Mutational analysis of a nanobody designed against a nuclear transport factor 2 family protein

The target was a nuclear transport factor 2 family protein from Parvularculaceae, possibly a single domain of it. The site comprised one face of a helix, a neighbouring strand with acidic side chains, and adjoining loops.

Target sequence: MPDAFTEILEALKRYYDGLYYGDAVLLESVFHPGAVYHTASGEKPLTYDMPAYMDVVRKRTAPAALGDAYGYDVESVRFAGADTAFAVLTCALMGKRFTDFLSFTRIRGEWRIAAKVFHYDLIEKES

Starting nanobody (VHH) sequence: EVQLVESGGGVVQPGGSLRLSCVASRIIDRLRAMAWYRQTPGNQRDWLATILRTGGSGYADSVKGRFTVSRDNAKNTVYLQMNSLRPEDTALYYCRDFPNGYWGQGTLVTVSS

Folding the sequences together gives this model.
């Protein structure tokens, strides 16, 4: 039986791959249907429910198609009991450097993201 | 092309120790999350330990307290320190680049009296 640590890392890979390739079906599979998406990094705070978030992913040009380099780091994973985890993931996509705070719950043996709260900085290009 | 190279395998008696190394030998900017696995003939590869770029780690129950994963990011190297070795630890040991799914060729560990 895989360790919960490994299960979270596999879920994070699916999460990142969903974002990188613009694969909304894959991405949606990692989220709880009632999950919250929230950030204060833009001009105004942004909140999506999952249908709205997946629609954004489907409609935008995928990072892979933009030529973004593949790669992410998992900075930490913490557990509270058998069914709650918190992961910090960083990556650089679409001209932004993201720091994602991802809260997970395990329900009926399945880990899913219940909240994505994140920050980004704009990546300055040199000419 | 990325190539991961394991080393440090050998023959030891029960209760002995070995340290395995896994070195990236080609164009990897830096190692990210890395994992160790092992395989006996006719079986699937078993996960043993994972180490994050930042040093956080997790272990399979079968090796907790006996094995320690560590890394030297300046050398693009990950290590597996194996203590209190048992005959059932006999296997081919692999490292894995977790995000990209690359595997090394393996290093053989034999524990026998």
């Amino acid at each position: 039986m895989p360790d919960a640590f490994t299960e979270i890392l596999e879920a994070l890979k699916r999460y990142y791959d969903g974002l990188y390739y613009g694969d909304a079906v894959l991405l949606e599979s990692v989220f709880h249907p009632g999950a919250v998406y929230h950030t204060a990094s833009g001009e105004k705070p942004l909140t999506y429910d999952m249908p709205a978030y997946m629609d954004v992913v489907r409609k935008r040009t995928a990072p892979a198609a933009l030529g973004d380099a593949y790669g992410y780091d998992v900075e930490s994973v913490r557990f509270a009991g058998a069914d709650t985890a918190f992961a910090v993931l960083t990556c650089a996509l679409m001209g932004k450097r993201f720091t994602d705070f991802l809260s997970f719950t395990r329900i009926r043996g399945e880990w899913r993201i219940a909240a994505k709260v994140f920050h980004y900085d704009l990546i300055e290009k040199e000419s | 092309e990325v190539q991961l190279v394991e080393s440090g395998g050998g023959v030891v008696q029960p209760g002995g120790s070995l340290r395995l190394s896994c070195v990236a030998s080609r164009i990897i900017d830096r190692l990210r999350a890395m994992a160790w696995y092992r395989q006996t003939p006719g079986n699937q590869r078993d996960w043993l330990a994972t180490i994050l770029r930042t040093g956080g780690s997790g272990y399979a129950d079968s090796v907790k307290g006996r094995f320690t994963v560590s890394r030297d990011n300046a050398k693009n190297t990950v290590y597996l320190q194996m203590n209190s070795l048992r005959p059932e630890d006999t296997a081919l040991y692999y490292c894995r680049d977790f995000p990209n799914g690359y595997w090394g060729q393996g290093t053989l560990v034999t524990v026998s009296s």

All structures and outcomes below came from a structure prediction model rather than from measurement, and real binding may differ. Numbering is sequential along each chain and follows no antibody scheme.

On the target, the helix presented F5, T6, L9, E10 and K13, a loop carried Y70 to Y72, and the strand contributed D73 to V77. In the starting binder, R30 and R32 of CDR1 formed salt bridges with target D73, and R53 of CDR2 paired with D73 and E75. Binder T50 and L52 covered target F5 and L9, framework W47 lay against D3 and T6, and CDR3 reached the helix and the tyrosine loop. Each candidate was made from, and compared with, the best design so far, termed the template.

The CDR3 mutation N100V gave a large predicted loss of affinity. The asparagine had rested against target Y70, and with valine the binder could not be placed reliably. This suggested that the position suited a polar, planar side chain better than a β-branched aliphatic one, although an effect on loop shape was also possible.

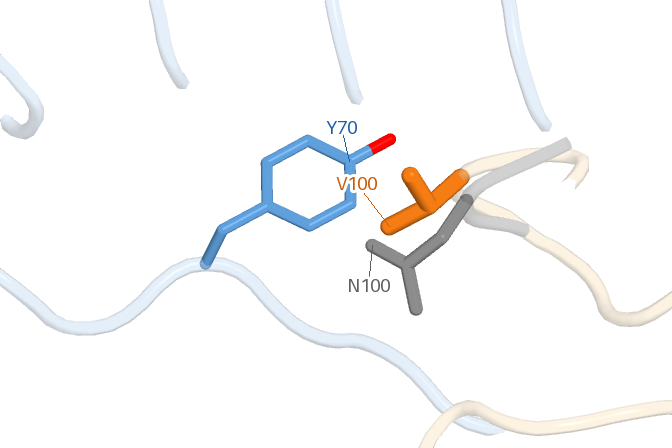
N100V near target Y70, overlaid on the earlier pose, with the old side chain in gray, the new one in orange and the target in blue. These views use one predicted model apiece and draw its polar contacts as dashes; the text counts only contacts that most of the models share.

A candidate combining L52R and G58A in CDR2 was expected to be a much weaker binder. L52 had spanned helix and strand, contacting target F5, L9, V74 and S76, whereas G58 only grazed F5. No dependable complex was obtained. Placing a charge on this largely nonpolar patch was the likelier cause, but the mutations were not tested separately.

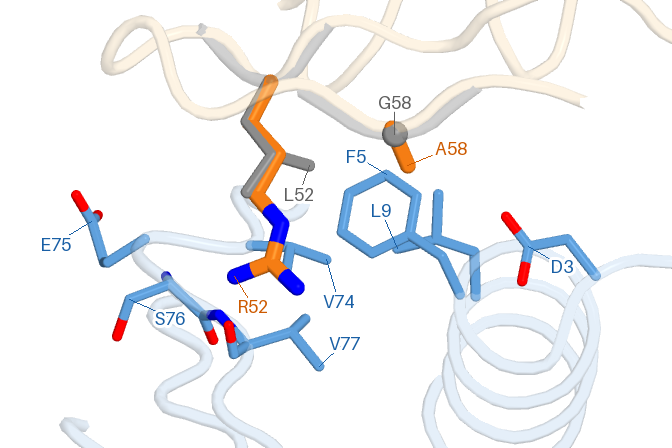
L52R and G58A overlaid on the earlier pose, with target F5, L9, V74 and S76.

With L52K, R53K and T54V, all in CDR2, predicted affinity decreased sharply. The binding mode became uncertain, so explanations rested on the old contacts. Lysine again brought a charge to the nonpolar site of L52. At position 53 it kept the charge but lacked the guanidinium group that had engaged target D73 and E75, while valine removed the hydroxyl of T54, which had hydrogen bonded to the E75 backbone.

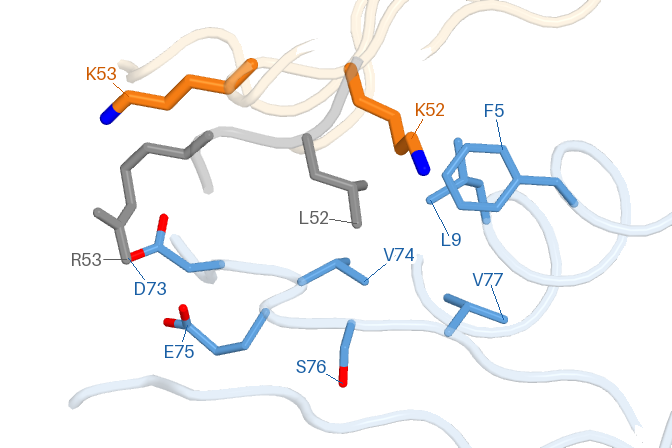
L52K and R53K with target F5, L9 and D73 to V77.

P99T, in CDR3, was expected to enhance affinity. The proline had packed against target Y72 and made a backbone hydrogen bond to K13. Threonine preserved these contacts and added a backbone hydrogen bond to target Y70. Unlike proline, it has an amide hydrogen to donate, which plausibly accounted for the new bond and the predicted gain. This candidate became the template.

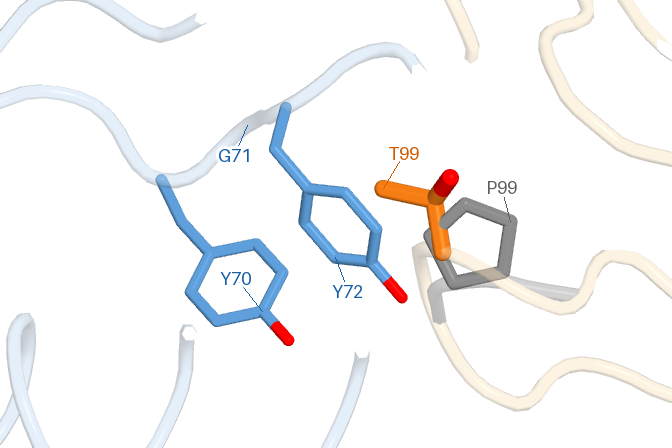
P99T beside target Y70, G71 and Y72.

Predicted affinity increased when G56Q in CDR2 was paired with F98I in CDR3. Glycine had made no persistent contact, whereas glutamine reached target F5 and hydrogen bonded to the backbone of V77. F98 had lain against target T6 and L9 in the template, but the smaller isoleucine only brushed L9, K13 and Y72, and a salt bridge from binder R96 to target E10 disappeared. The added hold on the strand may have outweighed these losses, though neither mutation could be credited alone. Both were carried forward.

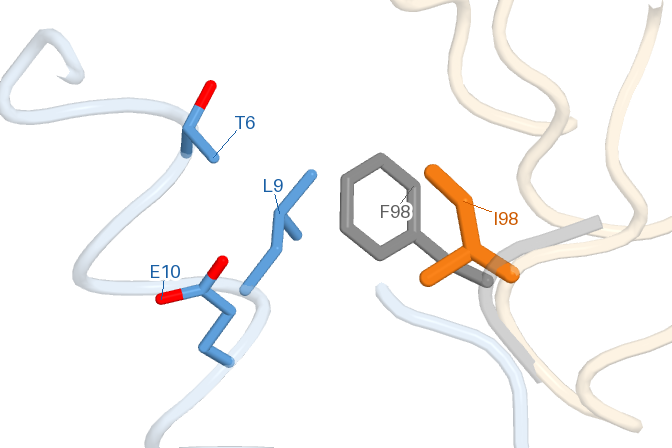
F98I with target T6, L9 and E10.

Together, the CDR2 mutations R53W, S57G and G58K were expected to reduce affinity greatly. S57 and G58 had been in marginal contact with target F5, while R53 supplied salt bridges to D73 and E75 that a neutral tryptophan cannot form. Loss of this charge pairing was a reasonable explanation, but there was no trustworthy pose against which to check it.

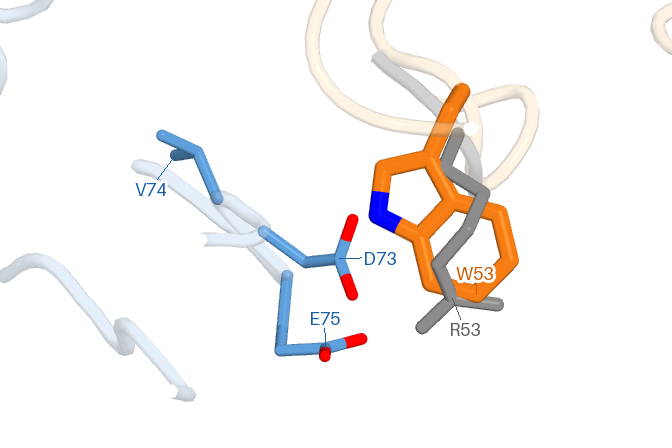
R53W with target D73, V74 and E75.

The candidate carrying R53Y, T54Y and Q56M in CDR2 showed a large predicted loss, and its position on the target was unresolved. The replaced residues had all made polar contacts along the target strand, R53 with its acidic side chains and T54 and Q56 with the backbone of E75 and V77. Bulky rings and a nonpolar methionine probably could not reproduce that arrangement.

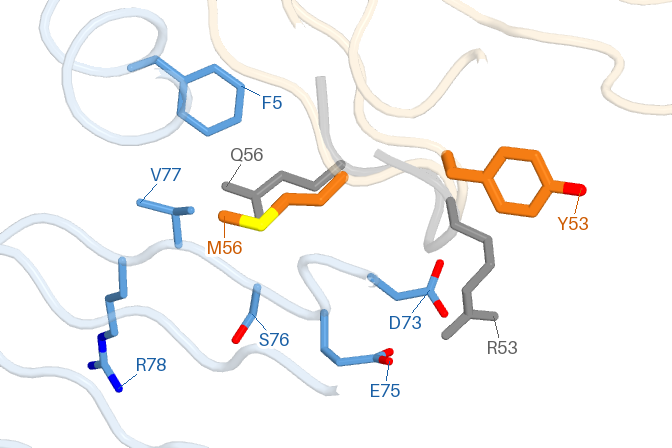
Q56M and R53Y with target F5, D73 and E75 to R78.

R32G, Q56M and T99V, one in each CDR, gave a candidate expected to be a weaker binder. R32 had contacted target G71 and Y72 and formed a salt bridge with D73, whereas glycine scarcely reached D73. Methionine lay against target S76 and V77 but gave up the glutamine's hydrogen bond and F5 contact. Valine retained the backbone bonds to target K13 and Y70 and the packing on Y72, so the predicted loss more likely arose at positions 32 or 56.

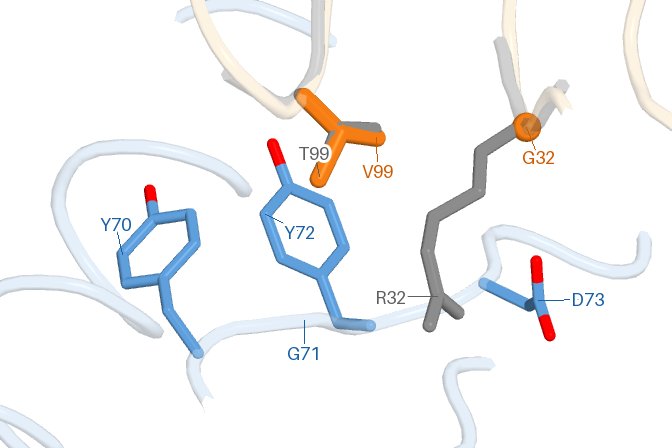
T99V and R32G with target Y70 to D73.

On its own, Q56F in CDR2 was expected to reduce affinity substantially. The ring contacted target F5, S76, V77 and R78, but the hydrogen bond to V77 was gone and the binder shifted. Binder Y37, W47 and I98 gained contacts with target D3, F5 and T6, respectively, while R30 and R32 lost their salt bridges to D73 and R32 left G71. Broader packing apparently did not compensate for the polar contacts along the strand.

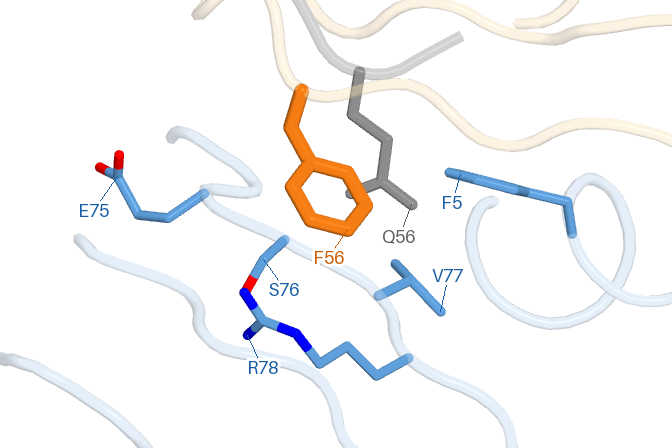
Q56F with target F5 and E75 to R78.

Introducing L52T, R53H and G58K into CDR2 led to a steep decrease in predicted affinity, with no well-defined complex. Threonine was probably too short to span target F5, L9, V74 and S76 as leucine had, and histidine, being mostly neutral, was a poor substitute for arginine at D73 and E75. Lysine may also have crowded target F5.

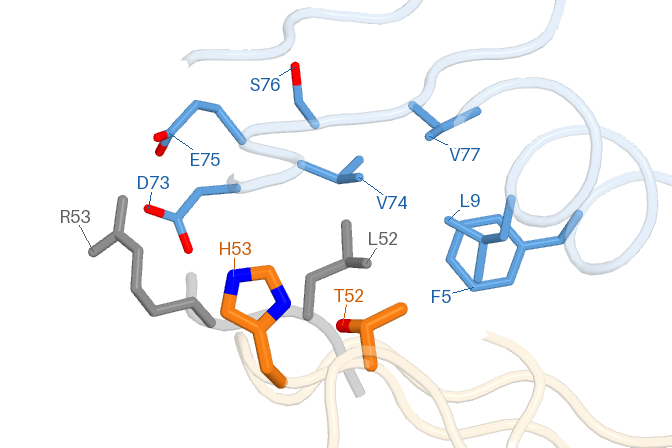
L52T and R53H with target F5, L9 and D73 to V77.

A candidate with S57T and G58A in CDR2 and N100H in CDR3 was expected to be a stronger binder. The alanine methyl turned a glancing contact with target F5 into packing, and the histidine ring did the same at Y70, which N100 had touched only lightly in the template. Position 57 lost its faint contact with F5, and binder T50 no longer met L9. Closer fit against the target's aromatic rings was a plausible source of the predicted gain, although no mutation was isolated. All three entered the template, and the tolerance of G58A here pointed to L52R as the liability in their earlier pairing.

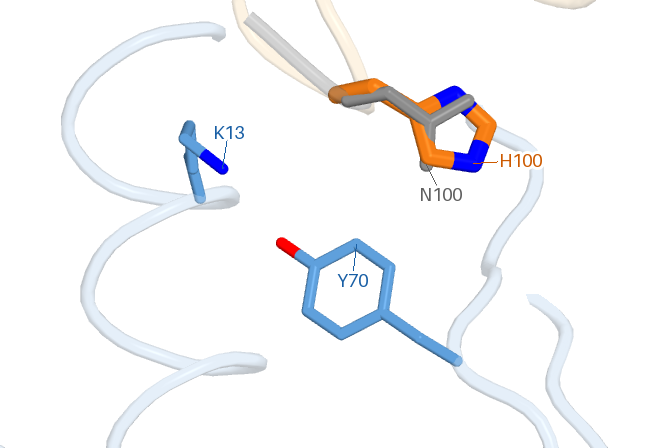
N100H with target K13 and Y70.

R30W in CDR1, with T50I and L52F in CDR2, produced a large predicted loss. The binder had no reliable placement. Tryptophan could not maintain the salt bridge from position 30 to target D73, and the larger residues at 50 and 52 may have overfilled the space around target F5 despite being hydrophobic.

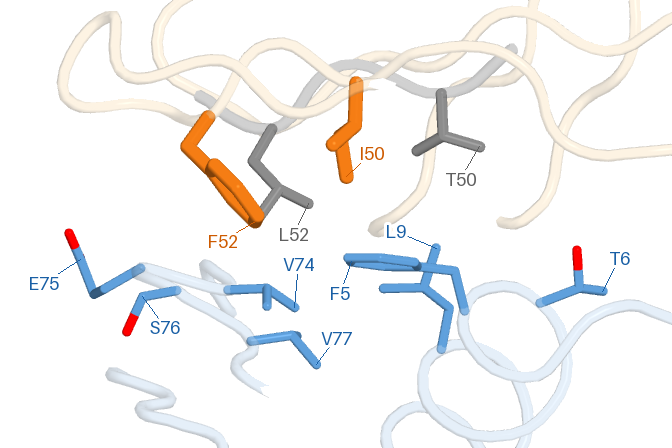
L52F and T50I with target F5, T6, L9 and V74 to V77.

Predicted affinity decreased with the single CDR2 mutation A58V. Valine packed against target F5 just as alanine had, so the contacts did not explain the difference. The position may have had room for a methyl group but less for a branched side chain.

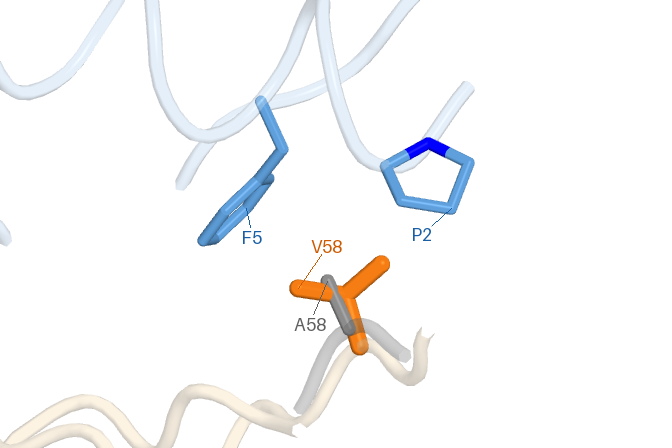
A58V with target P2 and F5.

Combining R32L, T50I and I98Q across the three CDRs was expected to yield a far weaker binder, and no convincing pose emerged. R32 had contacted target G71, hydrogen bonded to the Y72 backbone and paired with D73, and a leucine side chain could supply neither polar interaction. Glutamine put an amide where I98 now packed against target L9, while isoleucine added bulk near F5. Any of these could have contributed.

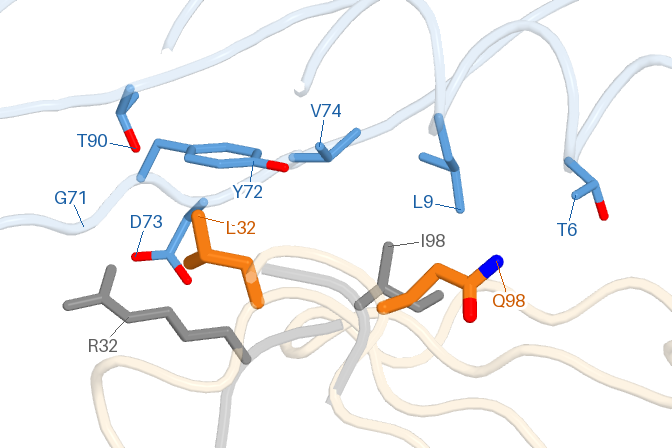
R32L and I98Q overlaid on the earlier pose, with target T6, L9 and G71 to V74.

For T50H in CDR2 with T99L in CDR3, predicted affinity fell markedly. Histidine kept the contact with target F5, but leucine lay against L9, E10 and K13, without the backbone bonds to K13 and Y70 or the packing on Y72. The binder moved: R32 lost target G71 and D73, W47 passed from D3 to P2, and T54 and Q56 gained contacts with the V74 backbone and S76, respectively. As with Q56F, a large predicted loss accompanied a shift that broke the pairing of R32 with D73.

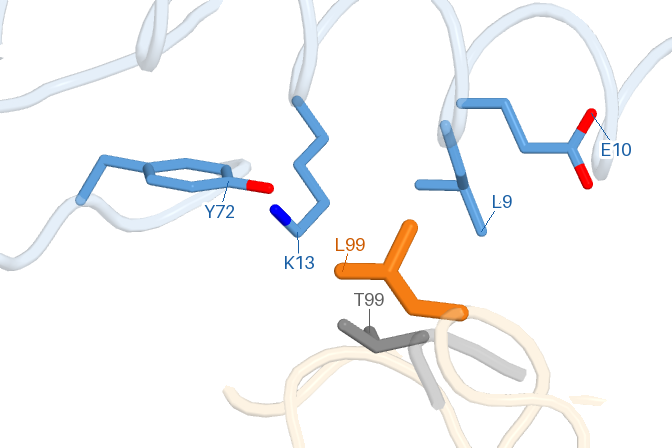
T99L with target L9, E10, K13 and Y72, the old binder overlaid on the new pose.

The CDR2 set T50F, R53S and Q56I was expected to reduce affinity severely. Phenylalanine reached target L9 as well as F5, but binder L52 lost contact with both, suggesting that the ring merely displaced its neighbour. Serine offered a hydrogen bond to target D73 in place of the salt bridges to D73 and E75, and isoleucine exchanged the bond to the V77 backbone for packing on S76.

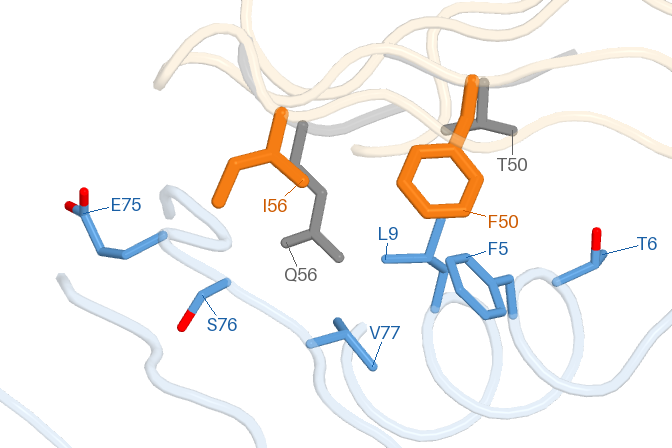
T50F and Q56I with target F5, T6, L9 and E75 to V77.

R32Q in CDR1 and Q56Y in CDR2 together brought a large predicted loss and left the binding mode undetermined. Glutamine can hydrogen bond but lacks the charge with which R32 had paired with target D73. Tyrosine probably forfeited the bond to the V77 backbone, as phenylalanine had at the same position.

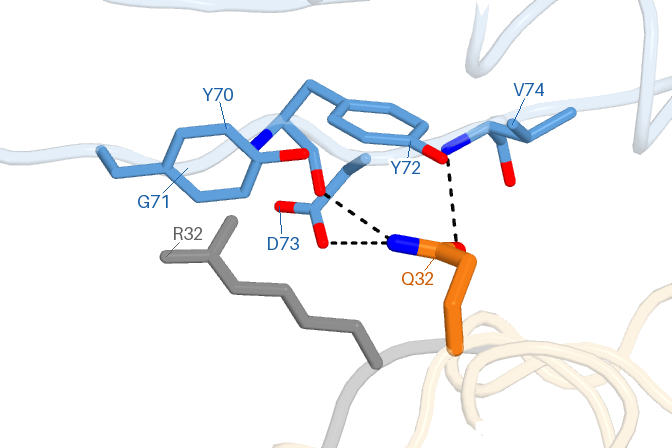
R32Q with target Y70 to V74.

A candidate bearing T50F, L52K and T54L in CDR2 was expected to be a much weaker binder. No credible complex was modelled, but the mutations repeated earlier suspected liabilities: extra bulk beside target F5, a charge on the nonpolar patch covered by L52, and removal of the threonine that bonded to the E75 backbone.

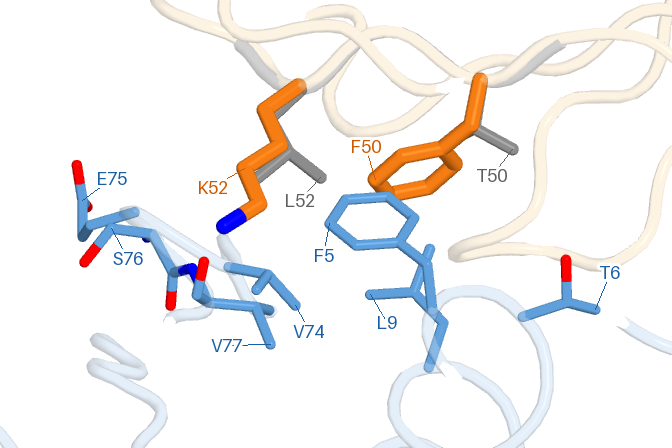
L52K and T50F overlaid on the earlier pose, with target F5, L9 and V74 to V77.

The best design overall carried G56Q, S57T, G58A, F98I, P99T and N100H. It was expected to be a far stronger binder than the starting nanobody, and its interface was predicted with confidence.

Final sequence: EVQLVESGGGVVQPGGSLRLSCVASRIIDRLRAMAWYRQTPGNQRDWLATILRTGQTAYADSVKGRFTVSRDNAKNTVYLQMNSLRPEDTALYYCRDITHGYWGQGTLVTVSS

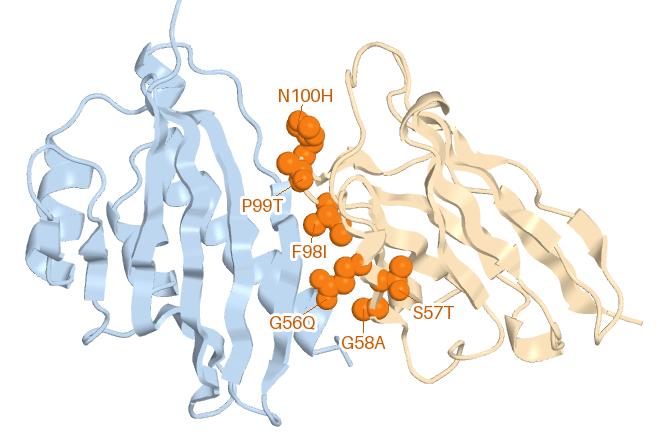
The final complex, with the target in pale blue, the binder in pale orange and side chains that differ from the start as orange spheres.

Taken together, the predictions favored a binder that met the target's acidic strand with positive charge and hydrogen bonds. Arginines at binder positions 30, 32 and 53 surrounded target D73, with R53 also reaching E75, while the polar T54 and Q56 engaged the backbone of E75 and V77. Over the nonpolar patch around target F5 and L9, they favored modest side chains: leucine at 52, threonine at 50, alanine at 58 and isoleucine at 98. At the tyrosine loop, they favored a small residue such as threonine at 99, with its backbone free to bond to target K13 and Y70, and a polar, planar one such as histidine at 100.

The predictions disfavored phenylalanine at binder position 56 and valine at 58 or 100, each tested alone. Less directly, since the evidence came from combined mutations, they argued against replacing the arginines or T54, placing a charge at 52, enlarging 50 or 99, and putting other hydrophobic residues at 56. Added packing brought no predicted gain when it came at the expense of the polar contacts along the strand.